The binder covered a mixed surface of helices, strands and loops on a putative RNA ligase/cyclic nucleotide phosphodiesterase from Rosa. This surface offered aliphatic and aromatic side chains interspersed with polar and charged ones.

Target sequence: MPSQEQEALEAFKDAQEMHMYAVWALPPTHVLPRIKTVMEGLRAEFGGPEIEPHITVLGSMLRTEEDTIQQFKDACNIITRFECNVDLIETSRFFYQCLWGEIGRFVRIFEHTFPCCPHLSLLYGYLTDEEKKRAKEKVTTIDEGFASLSFDVTRFVLCKMNIQDKSQHSWEKILAIDLQP

Starting 68-residue minibinder: MKRFNFSPEGQAREQLEQIRELQRIYEIIENEMSDSPEKEELLKEIKELLGIPEEVYAEQLEAIRRRQ

Here is the predicted structure of the unmutated complex.
Amino acid sequence: MPSQEQEALEAFKDAQEMHMYAVWALPPTHVLPRIKTVMEGLRAEFGGPEIEPHITVLGSMLRTEEDTIQQFKDACNIITRFECNVDLIETSRFFYQCLWGEIGRFVRIFEHTFPCCPHLSLLYGYLTDEEKKRAKEKVTTIDEGFASLSFDVTRFVLCKMNIQDKSQHSWEKILAIDLQP
Amino acid sequence: MKRFNFSPEGQAREQLEQIRELQRIYEIIENEMSDSPEKEELLKEIKELLGIPEEVYAEQLEAIRRRQ
Repeated sequence: MPSQEQEALEAFKDAQEMHMYAVWALPPTHVLPRIKTVMEGLRAEFGGPEIEPHITVLGSMLRTEEDTIQQFKDACNIITRFECNVDLIETSRFFYQCLWGEIGRFVRIFEHTFPCCPHLSLLYGYLTDEEKKRAKEKVTTIDEGFASLSFDVTRFVLCKMNIQDKSQHSWEKILAIDLQP
Repeated sequence: MKRFNFSPEGQAREQLEQIRELQRIYEIIENEMSDSPEKEELLKEIKELLGIPEEVYAEQLEAIRRRQ
């Protein structure tokens, strides 16, 4: 009979082959300057590392790379291009989602699954409740219409993340796929 | 192999299950494995995978549920 130590080592061996992944939707190039302007204004007041603009469609998945790449390809093969929009500006205590825009009108493509609540992070950090309130107001001050910004999504990216690396320099884009017309 | 689960609740549940399993593995190795440099390296690797505190995932799930 396997010992408790042997069972733990076997379970850890499986975990050693796992990495943290996310699925991103990329805003189109013509929208990037507008998003970056808001992000830069926020960082000027509240700090934090620079963020490459992206919508997190699926975040923080601990999986093996082989399975993840296959599932990413399969999902992208049946997803058609769609229009989405920023709905609300929200906050949280999670470093990578300190201030973020909710994304609406996400196309319902998966069987019996409601659209994910994807997000567009605008600021990484740890803020007090008062700072979060000011940060939400600052989005509107920088760009009055930002909370109604809309655009087409035509490309998904599979990203390999290192949550411990707040600079994001070690994060890798594994694969990018254009969605079906 | 597990298909991607695009439901917000399903995604959050999967993340919580994975974090809890890693915490369980960490505790077993910490308590049962003999002290050694190998043990320390294993614990370090698991800790790096436990980047997000459990309560953050729980808050995300609750926020998703408030939206329906």

All structures came from modelling, and effects on binding were predicted by scoring those interfaces rather than measured. Each candidate was made from, and compared with, the best design so far, termed the parent. Replacements always refer to the binder. The starting design could not be placed reliably on the target, so its contacts were unknown.

## Candidate 1: E59D

E59D shortened an acidic side chain in the second helix. The replacement was predicted to be neutral and was not kept. Asp59 formed a salt bridge with target Arg93, but this charge pair apparently added little.

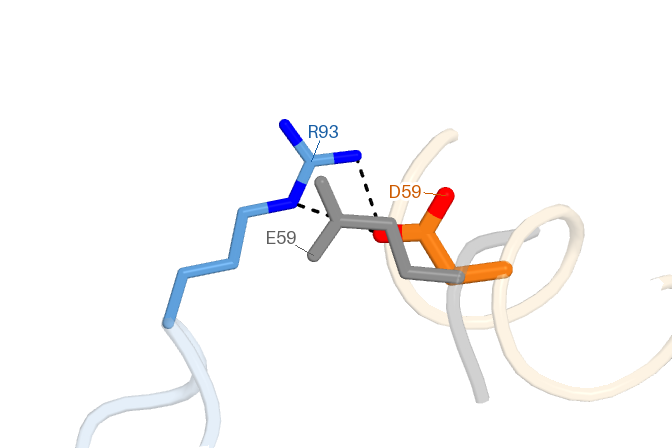
E59D and target Arg93, with the old side chain in gray, the new one in orange and target residues in blue. The close-ups each come from a single predicted structure, whose polar contacts are dashed; only those that persist from model to model count as bonds in the text.

## Candidate 2: V56H

V56H exchanged a small, branched side chain in the second helix for a polar ring. Predicted binding was essentially unchanged, and the parent was retained. His56 lay against target Phe94 without evident benefit.

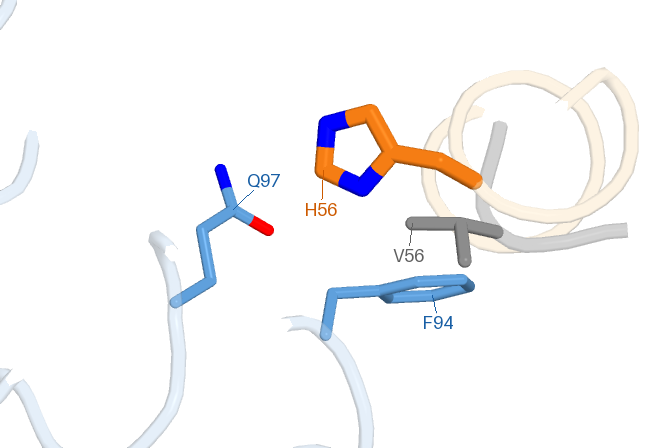
V56H with target Phe94 and Gln97.

## Candidate 3: K2Y

K2Y put an aromatic residue in place of a lysine in the N-terminal loop. The candidate was about level with the parent by the score and was set aside. Tyr2 only grazed target Asp74 and Ala75, probably burying too little surface to matter.

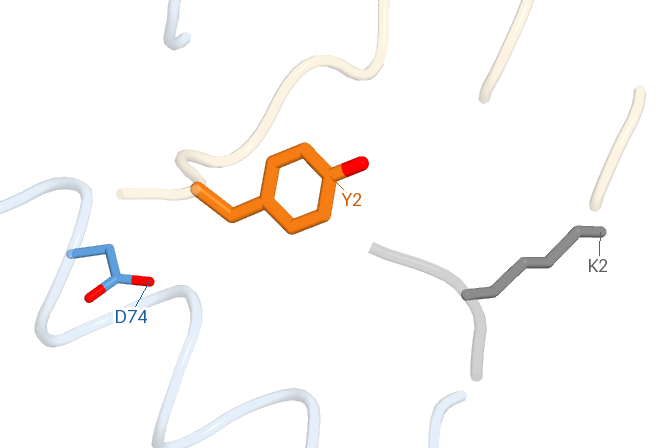
K2Y near target Asp74, with the old binder superimposed on the new pose.

## Candidate 4: F6H and I25V

F6H made the N-terminal loop more polar, while I25V removed a methyl group from the first helix. The pair came out behind in the prediction. The pose remained uncertain, and although both replacements reduced hydrophobicity, neither could be blamed individually.

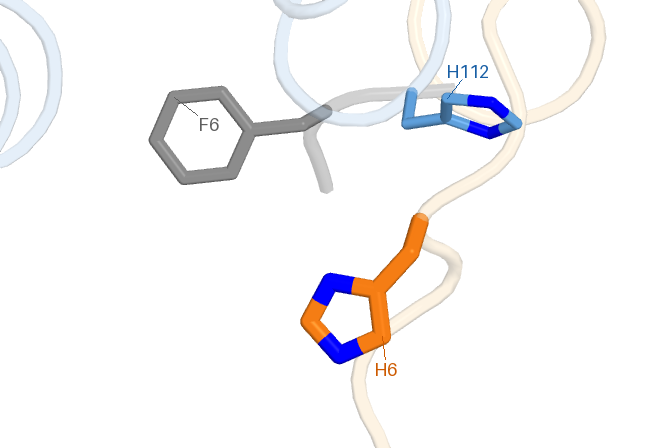
F6H near target His112, with the old binder overlaid on the new pose.

## Candidate 5: F6S

F6S alone exchanged the same loop phenylalanine for a small hydroxyl-bearing residue. It was predicted to impair binding. No dependable pose emerged, but this result and the preceding one were consistent with a need for a large nonpolar group at position 6.

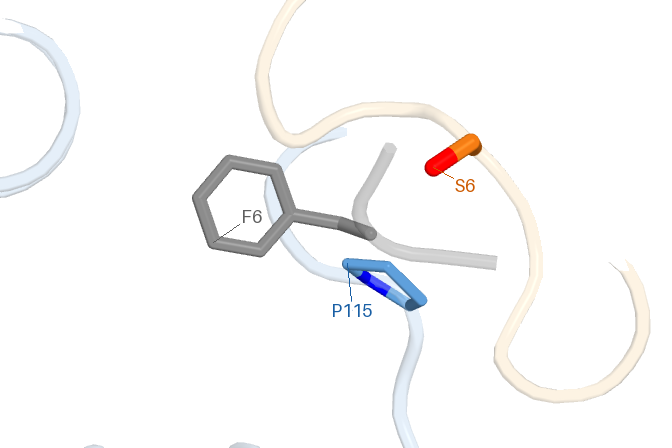
F6S near target Pro115, with the old binder superimposed on the new pose.

## Candidate 6: Y57S

Y57S removed an aromatic ring from the second helix. The candidate was inferior by the score. Its contacts were too uncertain to explain this, though serine could have weakened the helix or its packing within the binder.

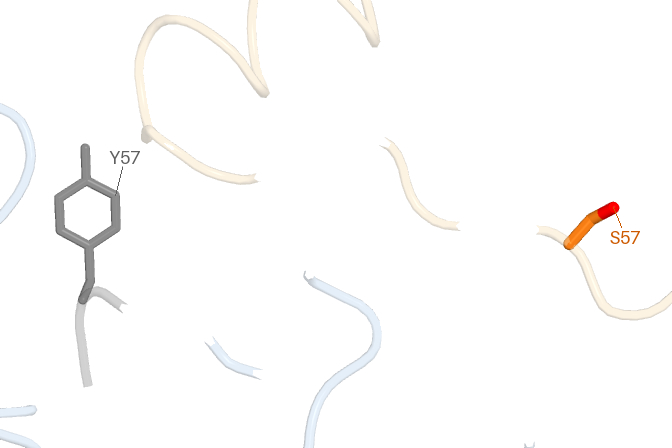
Y57S, with the old binder overlaid on the new pose and no target residue close enough to draw.

## Candidate 7: F6H and Y57N

F6H was next combined with Y57N, placing polar residues in both the loop and the second helix. Predicted binding was reduced, again without a reliable pose. Loss of either original ring might have been responsible, and the parent kept both.

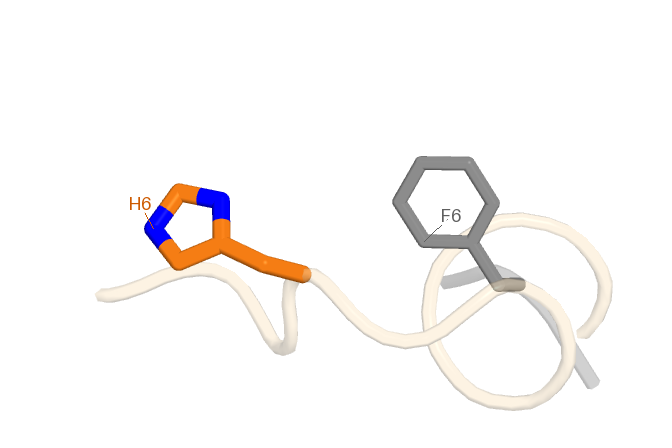
F6H, with the old binder superimposed on the new pose and no target residue within drawing range.

## Candidate 8: F4Y

F4Y added a hydroxyl to another phenylalanine in the N-terminal loop. The replacement was predicted to be deleterious and was dropped. The hydroxyl may have been awkward to bury, but no trustworthy pose supported an explanation.

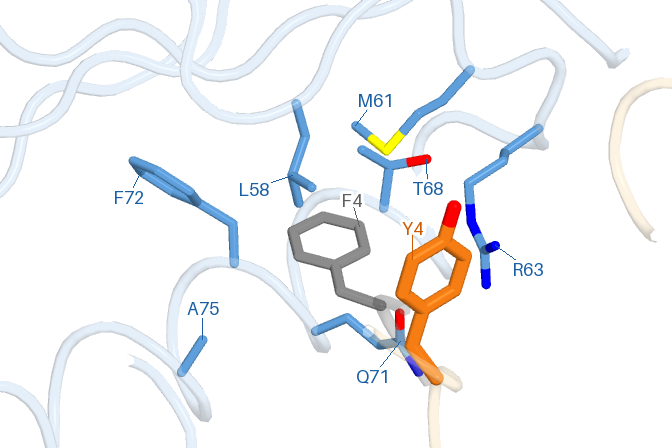
F4Y with target Leu58, Met61, Arg63, Thr68, Gln71, Phe72 and Ala75.

## Candidate 9: M1E and K47R

M1E introduced an acidic side chain at the N-terminus, and K47R exchanged one basic residue for another in the second helix. In the prediction, this candidate fell behind the parent. Its placement was unresolved, leaving the cause unclear.

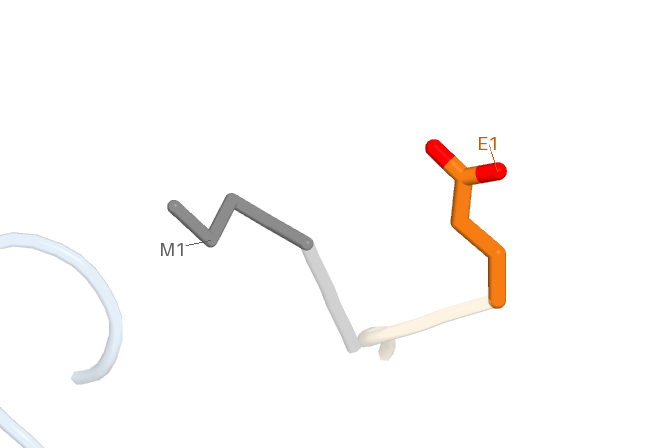
M1E, with the old binder overlaid on the new pose and no target residue near enough to show.

## Candidate 10: V56L

V56L lengthened the aliphatic side chain at position 56 in the second helix. Predicted binding was improved, and this candidate became the parent. Leu56 packed against target Phe94 and Gln97. Histidine had also reached Phe94 without benefit, so the gain probably reflected leucine's nonpolar shape or its greater helix propensity rather than that contact alone.

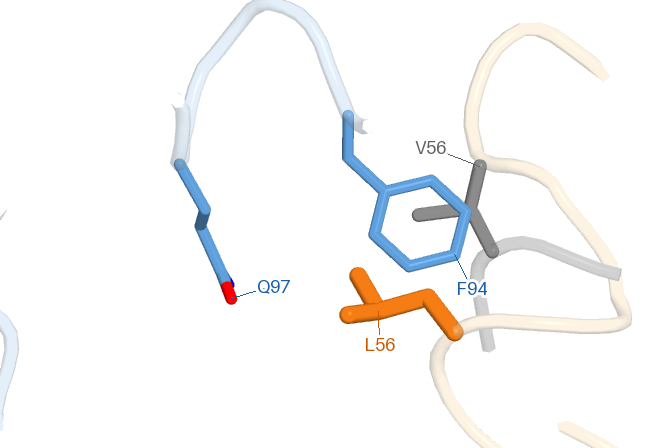
V56L with target Phe94 and Gln97.

## Candidate 11: M33K and E48V

M33K replaced a methionine between the helices that had packed against target Glu5. E48V replaced a second-helix glutamate that had brushed target Gln164. Together they were predicted to impair binding and were discarded. The pose became unreliable, even though lysine might have seemed a natural partner for Glu5. Lost methionine packing and valine's poor helix propensity were both possible causes.

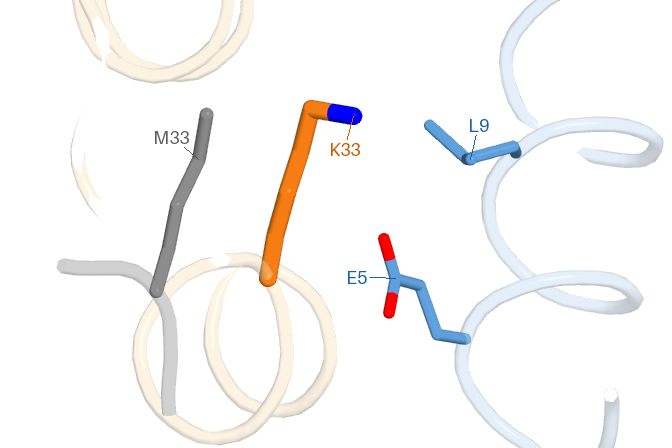
M33K with target Glu5 and Leu9.

## Candidate 12: E14P and E32L

E14P and E32L both altered the first helix, where Glu14 had lightly contacted target Arg63 and Glu32 had skimmed target Gln4 and Glu5. The candidate was far inferior by the score, and the parent stood. No reliable pose remained. Proline lacks the backbone NH needed for helical hydrogen bonding and was the likelier cause, although it was not tested alone.

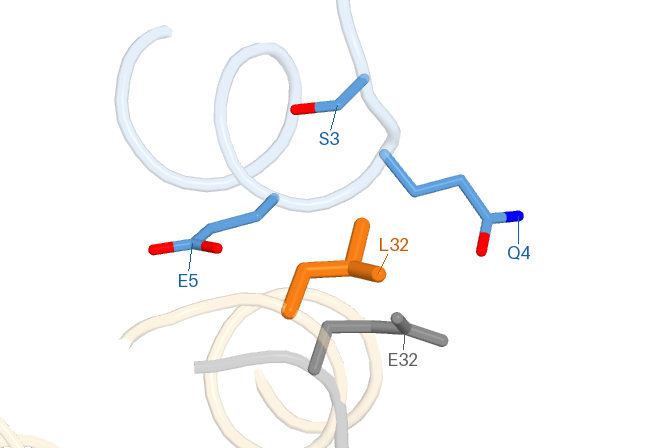
E32L with target Ser3, Gln4 and Glu5, shown with the variant superimposed on the earlier design's pose.

## Candidate 13: L42I and I46L

L42I and I46L swapped two isomeric side chains a turn apart in the second helix, both of which had packed against target Phe12. The candidate came out far ahead in the prediction, and both replacements were carried forward.

Ile42 and Leu46 still contacted Phe12, while binder Ile29 gained packing against target Ala8 and binder Leu49 against target Ala15. Moving the branch points preserved hydrophobicity but may have seated both binder helices more closely on the target helix. The individual contributions were not separated.

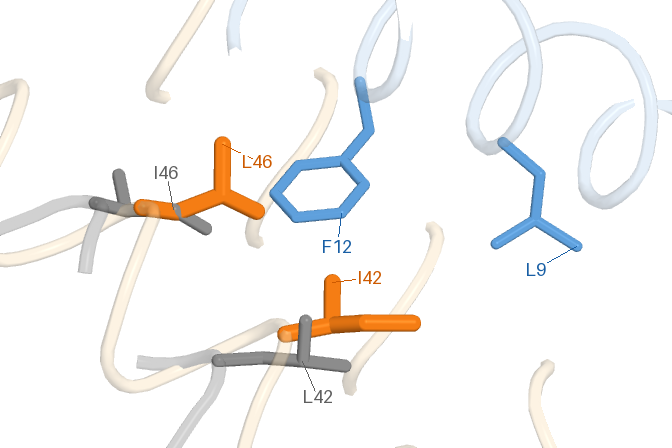
L42I and I46L with target Leu9 and Phe12.

## Candidate 14: F4I and Q60H

F4I replaced a loop ring that had packed against target Val23, Leu58, Met61, Arg63, Thr68, Gln71 and Phe72. Q60H replaced a second-helix glutamine in marginal contact with target Gln97. The combination was superior by the score and became the parent.

Ile4 packed only against target Met61 and Gln71, and His60 grazed target Gly59 and Ser60. Elsewhere, binder Phe6 reached target Val23, binder Ile25 met target Phe12, and binder Glu14 formed a salt bridge with target Arg63. Binder Glu48 lost a backbone hydrogen bond to target Gln164, and binder Leu49 and Ile52 lost their packing against target Ala15 and Ile163, respectively. The smaller residue at position 4 may have let the binder resettle, but neither replacement could be credited alone.

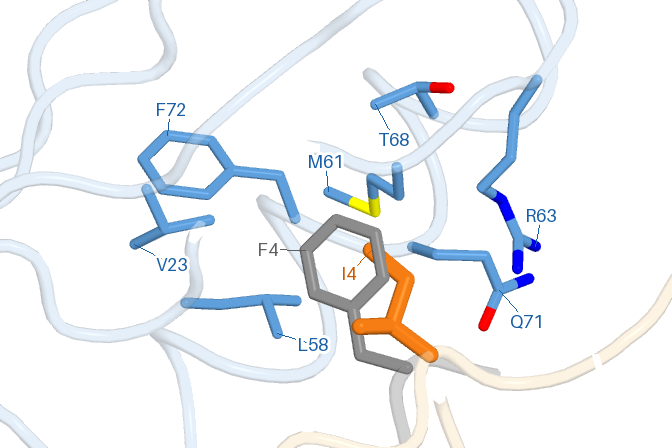
F4I with target Val23, Leu58, Met61, Arg63, Thr68, Gln71 and Phe72.

## Candidate 15: Q18H

Q18H replaced a first-helix glutamine that had packed against target Leu62 and hydrogen-bonded to its backbone. The replacement was predicted to be beneficial and was kept. His18 preserved both interactions and added packing against target Met18. Its ring probably supplied a broader contact surface while still satisfying the backbone.

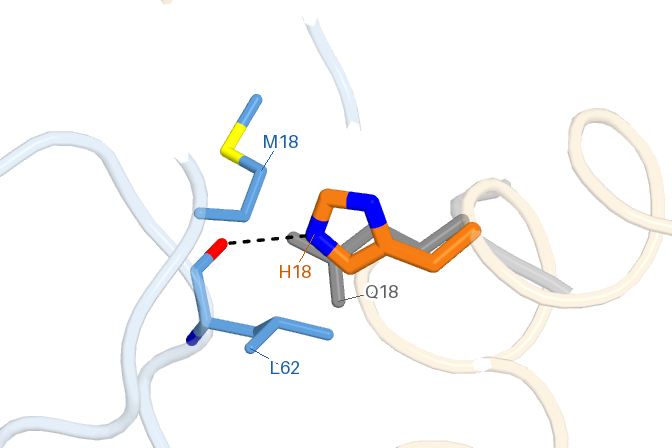
Q18H with target Met18 and Leu62.

## The resulting design and the target's preferences

Candidate 15 was the best design overall, carrying F4I, Q18H, L42I, I46L, V56L and Q60H. It was far superior to the start by the score, and its interface was modelled with confidence.

Final sequence: MKRINFSPEGQAREQLEHIRELQRIYEIIENEMSDSPEKEEILKELKELLGIPEELYAEHLEAIRRRQ

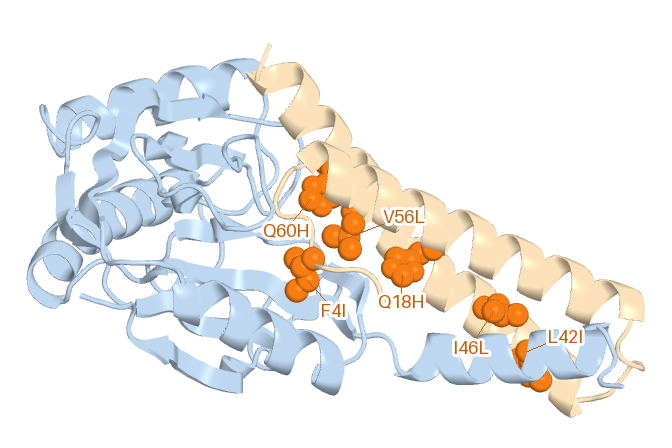
The final complex, with the target in pale blue, the binder in pale orange and side chains that differ from the start as orange spheres.

The predictions favored closely fitted aliphatic side chains along the target's N-terminal helix. Binder Ile25, Ile42, Leu46 and Leu49 surrounded target Phe12, while binder Ile28 and Ile29 covered target Ala8. The largest predicted gain came from changing shape in this cluster without adding bulk.

Along the target's strands, the favored design used nonpolar residues of differing sizes: binder Ile4 against target Met61, binder Phe6 against target Val23, Val57 and Leu58, and binder Leu56, now against target Met20 and Ser60. At position 18, the predictions preferred a ring able both to pack and to hydrogen-bond to the backbone of target Leu62. Complementary charges completed the modelled interface, with binder Glu14, Arg3 and Arg66 paired with target Arg63, Glu111 and Glu90, respectively, although none was tested alone.

The predictions argued against polar replacements for binder Phe6 or Tyr57, tyrosine at position 4 and, less directly, proline within the first helix. They favored fit over contact alone, since a salt bridge to target Arg93 was predicted to be neutral and a design with fewer contacts at position 4 came out ahead.